# Shaping a minibinder against a bacterial cupin domain

The starting design is a helical minibinder of 63 residues, set against a bacterial cupin type-2 domain-containing protein.

Target: MEVIPRNPEAATEILPGVFKTPKVKTDALEVLELEIMPGAALDPHDMPCFVTFFAIEGTGTFTYGDRVVTVPAGDMVRANTGTERFWANRGTTKLRLLVVKSLGEK

Starting binder: MEALRRYLRRRLNFLSDAAIERFFSTLVSKLAALIRANGGNVTGRDIDRFLMKLIDDYDSVVR

In silico complex, binder last:
């Protein structure tokens, strides 16, 4: 049994207004937090693994292929491989996401 | 810094040129800030370690 603290001091700004905080990495699973400031976004990208997102705080805009959806805190998004996607924060408050990458499963 | 851009294109070859260029610009900006914060007193090894950590962190988000 392991408790993994939030640890915001470990955050790295990987793009303007986009911060990554590590939580867990094993052969089968990687868990991290993404924090996206108002007006910030990732660029369109595909993922070679299945990813589950949970909105901890704020409201995000998730683009997945042709679809654009608004995801408020408390909602979860599950994204398959093979489709270009990205998160954006088009609101006025911080967006915080838990990101779970399924490295060994579909 | 052309060698760094070339490295990023090889390592992150699944991303668009626009995405790679935006990340490259972020790396350059962060490196400049690191050098200024240390009065220009940063070794090549320090620079390599700094850049590789940032690249690894970005890679984990987009891969």
């Amino acid at each position: 049994m392991e408790v993994i603290p939030r640890n915001p001091e470990a955050a790295t700004e990987i793009l303007p207004g986009v911060f990554k905080t590590p939580k867990v990495k094993t052969d089968a699973l990687e868990v991290l937090e993404l924090e996206i400031m108002p007006g910030a976004a990732l660029d369109p990208h595909d993922m070679p693994c299945f990813v589950t997102f949970f909105a901890i705080e704020g409201t995000g805009t998730f683009t997945y292929g042709d679809r654009v959806v608004t995801v408020p805190a408390g909602d979860m998004v599950r994204a398959n491989t093979g489709t270009e996607r990205f998160w954006a924060n088009r609101g006025t408050t911080k967006l915080r996401l838990l990101v779970v990458k399924s490295l060994g499963e579909k | 810094m052309e060698a760094l851009r070339r490295y990023l294109r090889r390592r992150l070859n699944f991303l668009s040129d626009a995405a790679i260029e935006r990340f490259f610009s972020t790396l350059v900006s962060k490196l400049a800030a690191l050098i200024r914060a240390n009065g220009g007193n940063v070794t090549g090894r320090d620079i390599d370690r700094f850049l590789m950590k940032l690249i690894d962190d970005y890679d984990s988000v987009v891969r």

Binder helices 2 and 3 lie across a target strand running from T12 to L15, and helix 3 also reaches the target's K20 and L34. The start of helix 2 and the loop before it meet a target loop at A41, D43 and H45, while the binder's tail lies by the target's P48 and K101.

All structures and outcomes here are computed, with each effect inferred by comparing predicted interfaces, and none is measured. Every replacement is in the binder, and each design is compared with the current lead, initially the starting design.

## The two contact helices and the tail

What does F14W/F23Y/L54M/D57P do?

Prediction: It ranks far lower, with no reliable placement on the target. In the lead, binder F14 makes no lasting contact, F23 touches target L15, and L54 touches target T12. Binder D57 hydrogen-bonds to target T12 and forms a salt bridge with K20. Proline may disrupt helix 3, but its effect cannot be separated from the others.

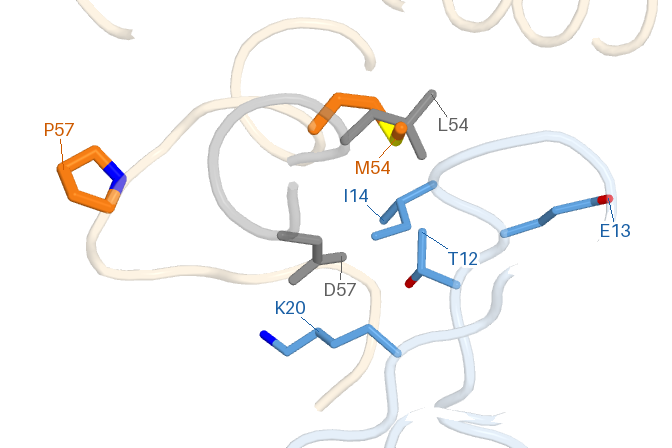
D57P and L54M are overlaid on the earlier pose near target T12, E13, I14 and K20, with old side chains gray, new ones orange and target residues blue. Dashes in these pictures mark polar contacts in a single prediction; the text follows the consensus of the predictions, so the two can differ.

How does V61M fare?

Prediction: Computed binding drops sharply. Binder V61 nestles against target I14, K20 and L34, whereas the methionine design finds no dependable pose. Both side chains are hydrophobic, so the longer one probably fits this space poorly.

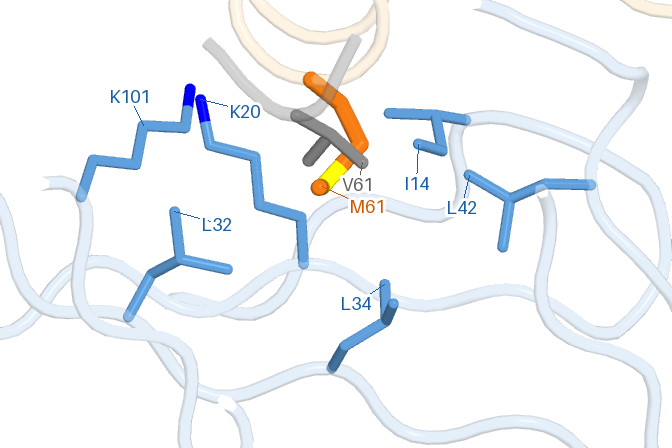
V61M is shown with target I14, K20, L32, L34, L42 and K101.

What follows from A19H/T26Y/D57E/V62L?

Prediction: The modelled interaction gets much weaker, and the binder's position becomes uncertain. The original residues touch target D43, L15, T12 with K20, and H45, respectively. Every replacement adds bulk, so crowding is plausible, though no single culprit can be named.

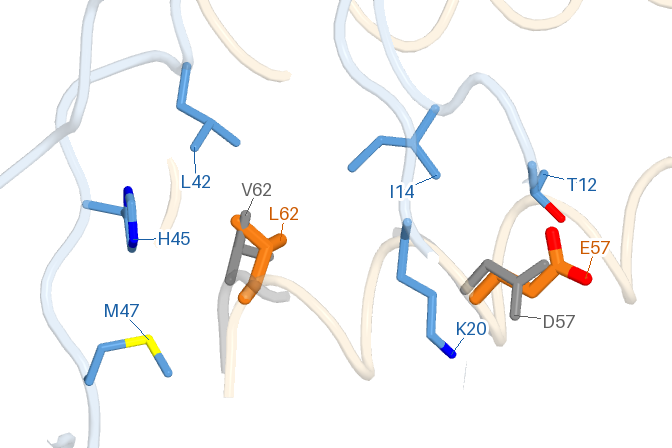
D57E and V62L are overlaid on the earlier pose near target T12, I14, K20, L42, H45 and M47.

And L15Y/F23I/T26Y/R63M?

Prediction: This is a large loss, again without a trustworthy pose. In the lead, binder L15 rests against target H45, F23 and T26 flank target L15, and R63 meets target P48 and K101. So much packing changes at once that the cause stays open.

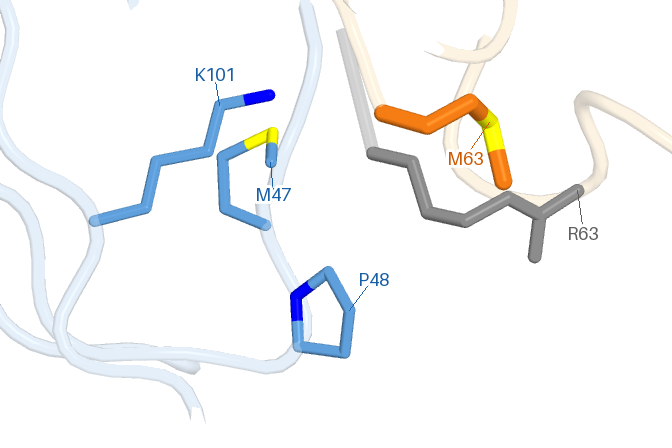
R63M appears beside target M47, P48 and K101.

## Helix 2 and its surroundings

What does T26H do?

Prediction: It ranks higher and becomes the current lead. The threonine touches only target L15. Histidine lies along target E13, I14, L15 and P16 and hydrogen-bonds to the backbone of E13, although binder L54 loses its firm contact with target T12. A flat ring with polar nitrogens seems well suited to a stretch offering both nonpolar surface and exposed backbone.

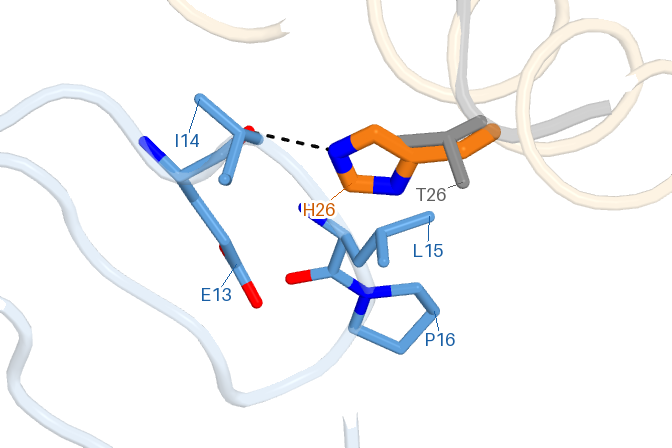
T26H is shown with target E13, I14, L15 and P16.

What about R9K?

Prediction: The ranking is essentially unchanged, and the lead keeps R9. This position is in binder helix 1, where neither side chain holds a contact with the target. Keeping the positive charge at a site outside the interface would be expected to matter little.

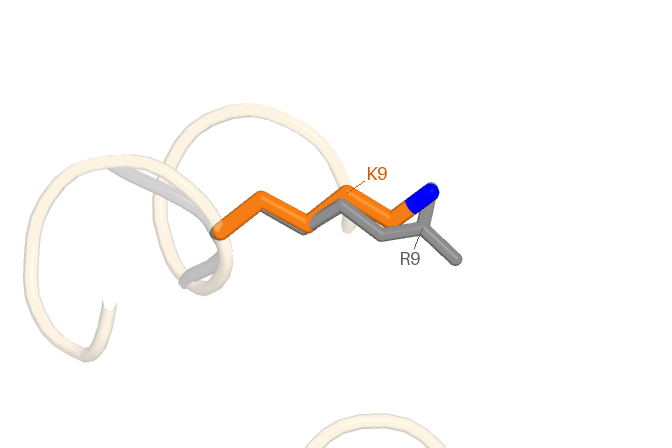
R9K is shown with no target residue near enough to draw.

How does Y58W fare?

Prediction: It is predicted to weaken binding greatly. Binder Y58, in helix 3, covers target I14 and L15, and with tryptophan no convincing pose emerges. The ring system remains aromatic, but its larger outline may not fit.

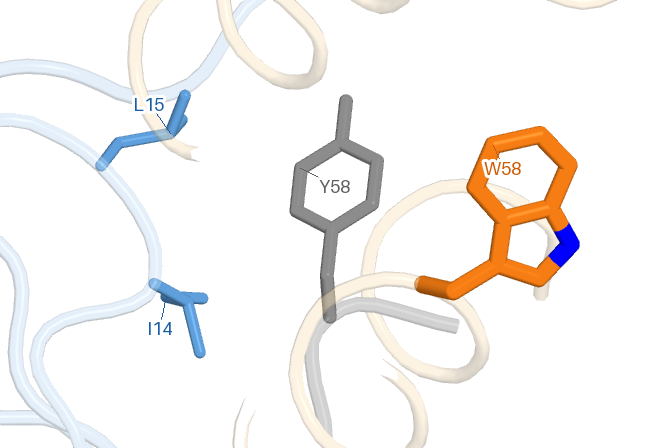
Y58W is overlaid on the earlier pose beside target I14 and L15.

What happens with L15R?

Prediction: The design ranks far lower and cannot be placed with confidence. The binder's loop leucine lies against target H45. Arginine puts a long, charged side chain there, which probably serves this contact less well than a compact nonpolar one.

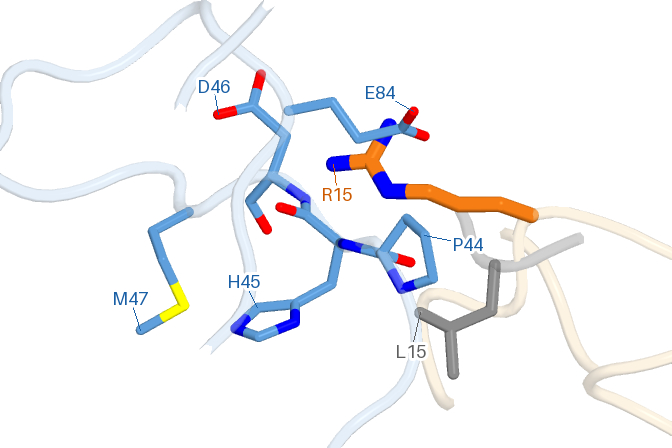
L15R is overlaid on the earlier pose near target P44, H45, D46, M47 and E84.

What is the effect of K30I?

Prediction: Computed binding goes down steeply, leaving no settled pose. Binder K30 lies against target E13 and forms a salt bridge with it. Isoleucine has neither the charge nor the reach for that pairing, which likely explains the loss.

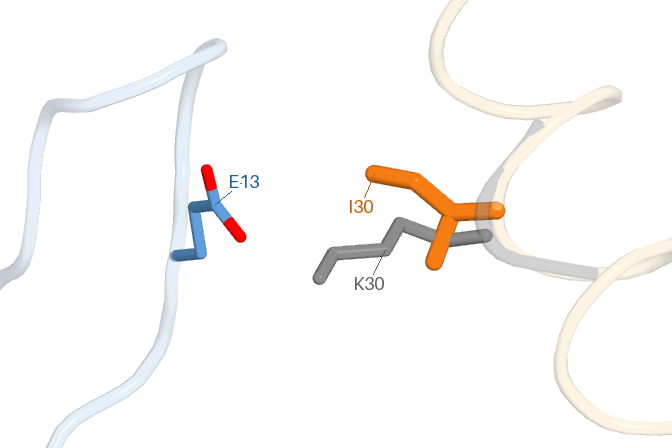
K30I is overlaid on the earlier pose beside target E13.

What comes of L15F/F23H/H26V/L54I?

Prediction: The modelled interaction is far weaker, with no credible arrangement on the target. Valine cannot reproduce the hydrogen bond from binder H26 to target E13. However, the set also alters binder L15 at target H45, F23 at target L15, and L54, which only grazes the strand, so blame cannot be assigned.

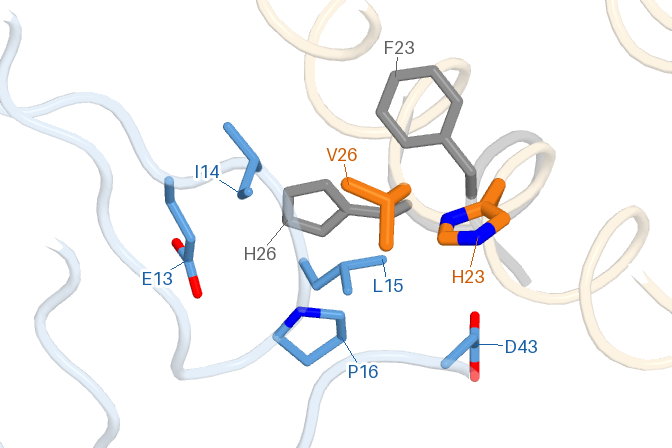
H26V and F23H appear with target E13, I14, L15, P16 and D43.

How does H26F compare?

Prediction: It ranks lower. Phenylalanine covers the same target stretch from E13 to P16, but the hydrogen bond to the E13 backbone disappears. This suggests that histidine contributes through its polar nitrogens as well as its flat shape.

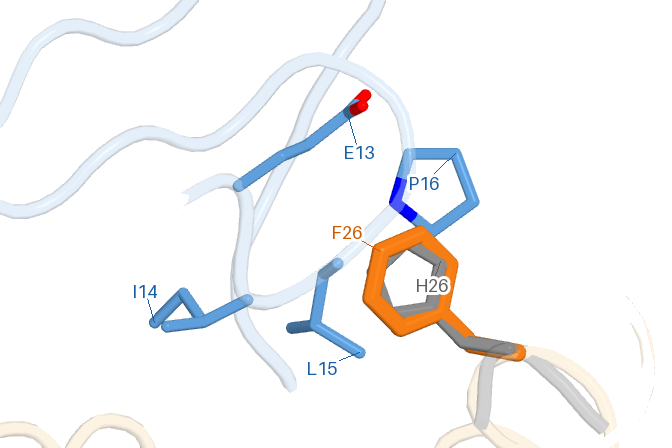
H26F is shown with target E13, I14, L15 and P16.

## Helix 3 and the target's D43 loop

What does L54K/S60D/V61S/R63L do?

Prediction: The result is a large loss with no reliable pose. In the lead, binder L54 skims the target strand, S60 hydrogen-bonds to target K20 and K101, V61 sits against I14, K20 and L34, and R63 meets P48 and K101. Serine at 61 gives up nonpolar surface, a plausible cost, but it is not tested alone.

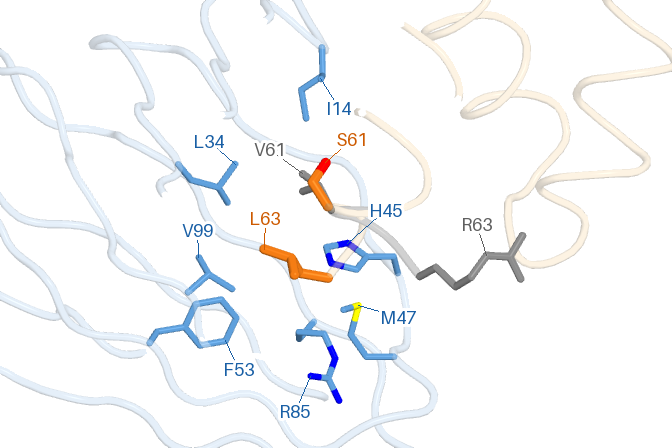
R63L and V61S are overlaid on the earlier pose near target I14, L34, H45, M47, F53, R85 and V99.

How about V61L?

Prediction: Computed binding goes down. Leucine keeps target I14 and L34 and reaches L32 and L42, but leaves K20. Binder D57 trades its packing and salt bridge with target K20 for a backbone hydrogen bond, and L54 regains target T12. As with methionine, extra length seems to disturb the fit, here despite reaching more hydrophobic surface.

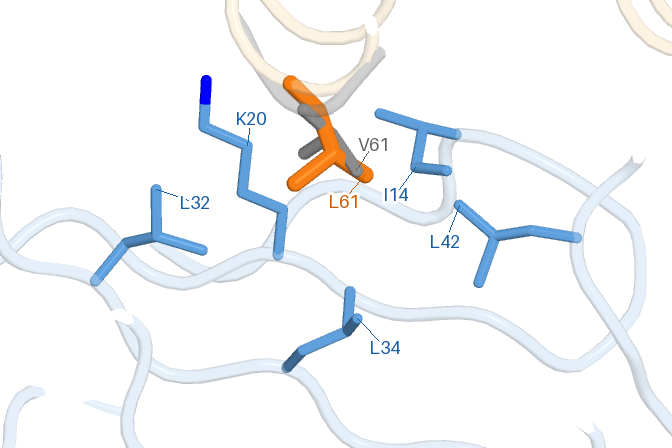
V61L is shown with target I14, K20, L32, L34 and L42.

What follows from A19L?

Prediction: It ranks much lower. Like alanine, leucine touches target D43, and binder V61 gains target L42. However, binder L15 leaves target H45, while R22 loses target L15 and its hydrogen bond to the A41 backbone. The larger side chain may push the start of helix 2 out of position.

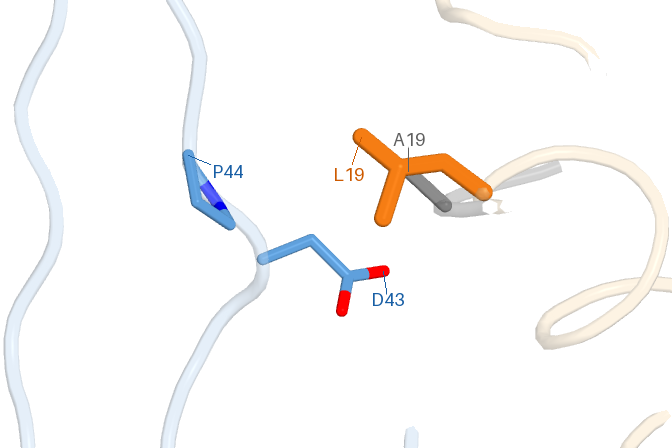
A19L appears beside target D43 and P44.

## The target strand and its flanking loops

What does S29R/A33E/L54H/D57A do?

Prediction: The modelled interaction gets stronger, and all four replacements pass into the current lead. Binder H54 settles against target T12, which leucine only brushed, and F23 gains target I14. Binder A57 still touches target T12 but gives up the hydrogen bond there and the K20 salt bridge, so those bonds are dispensable in this combination.

In helix 2, R29 just reaches target P16, where serine had no lasting contact, and position 33 stays clear of the target. A closer fit along the strand may explain the gain, but no single replacement can be credited.

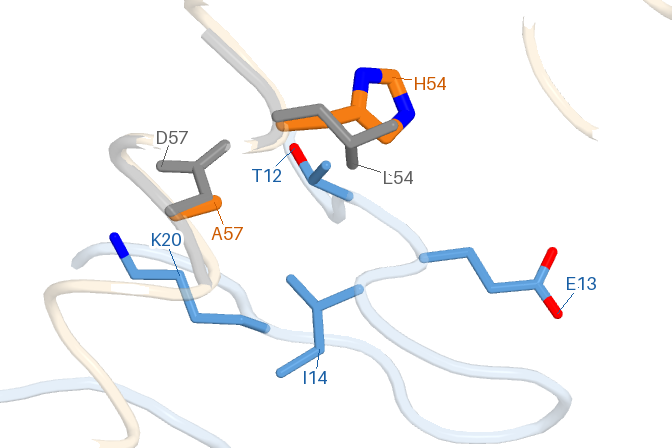
D57A and L54H are shown with target T12, E13, I14 and K20.

How does Y58M fare?

Prediction: It is predicted to weaken binding substantially. Methionine still touches target I14 and L15. Binder S60 gains a hydrogen bond to target E30 and V61 gains target L42, while R63 loses its backbone hydrogen bond to target K101. These shifts do not clearly explain so large a drop. Together with the tryptophan result, they suggest that tyrosine's particular shape matters.

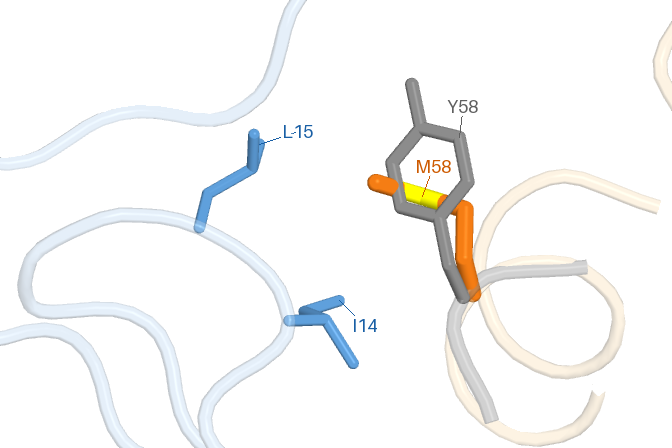
Y58M appears with target I14 and L15.

What comes of L15T/R22N/R29V/R63L?

Prediction: The design ranks far lower. Binder T15 no longer holds target H45. N22 hydrogen-bonds to target D43 but lacks arginine's salt bridge, its bond to the A41 backbone and its contact with target L15. V29 loses the light touch on target P16, L63 only skims M47 and P48 without the K101 bond, and F23 leaves I14. These losses probably add up, though their shares are unknown.

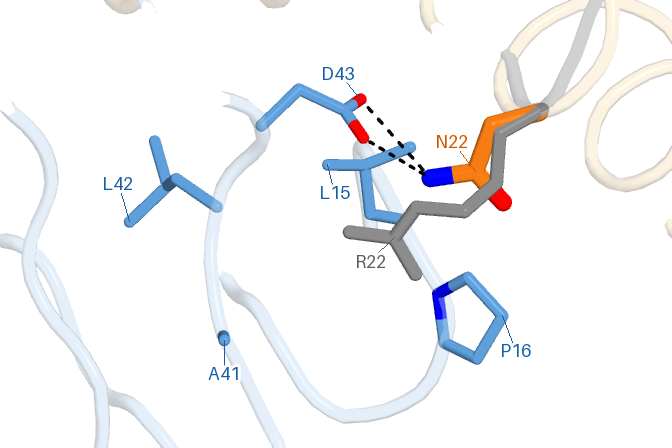
R22N is shown with target L15, P16, A41, L42 and D43.

## What this target wants

The best design overall carries T26H/S29R/A33E/L54H/D57A. It ranks far above the start and has a confidently predicted interface, in which binder H26 hydrogen-bonds to the backbone of both target E13 and L15.

Final binder: MEALRRYLRRRLNFLSDAAIERFFSHLVRKLAELIRANGGNVTGRDIDRFLMKHIDAYDSVVR

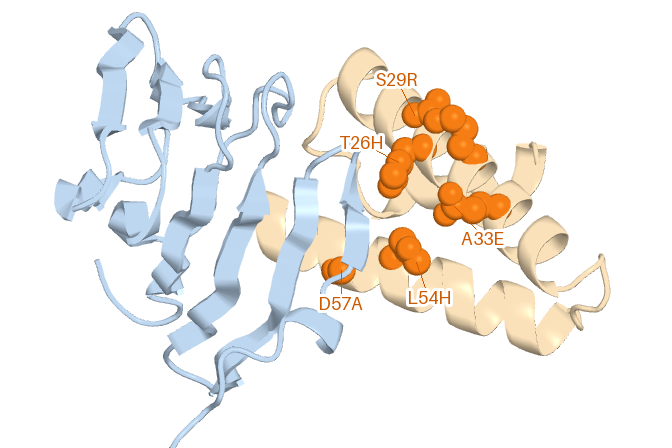
The final complex is shown with the target pale blue, the binder pale orange and side chains that differ from the start as orange spheres.

Along the target's T12 to P16 stretch, the predictions favor a ring that can hydrogen-bond at binder position 26, tyrosine at 58 and a positive lysine at 30 facing target E13. Binder F23 adds nonpolar cover over target I14 and L15. Histidine at 54 and alanine at 57 suit target T12, though they are supported only as part of a group.

At the target's A41 to H45 loop, the predictions favor a small alanine at binder position 19 and nonpolar leucine at 15. Binder R22 pairs with target D43, but its value is never isolated. At the end of helix 3, compact valine at 61 is preferred against target I14, K20 and L34, with binder S60, V62 and R63 holding the neighboring contacts.

The changes to avoid, on these predictions, are added bulk at binder positions 19 and 61, tryptophan or methionine at 58, arginine at 15, and loss of the charge at 30 or the hydrogen bond at 26.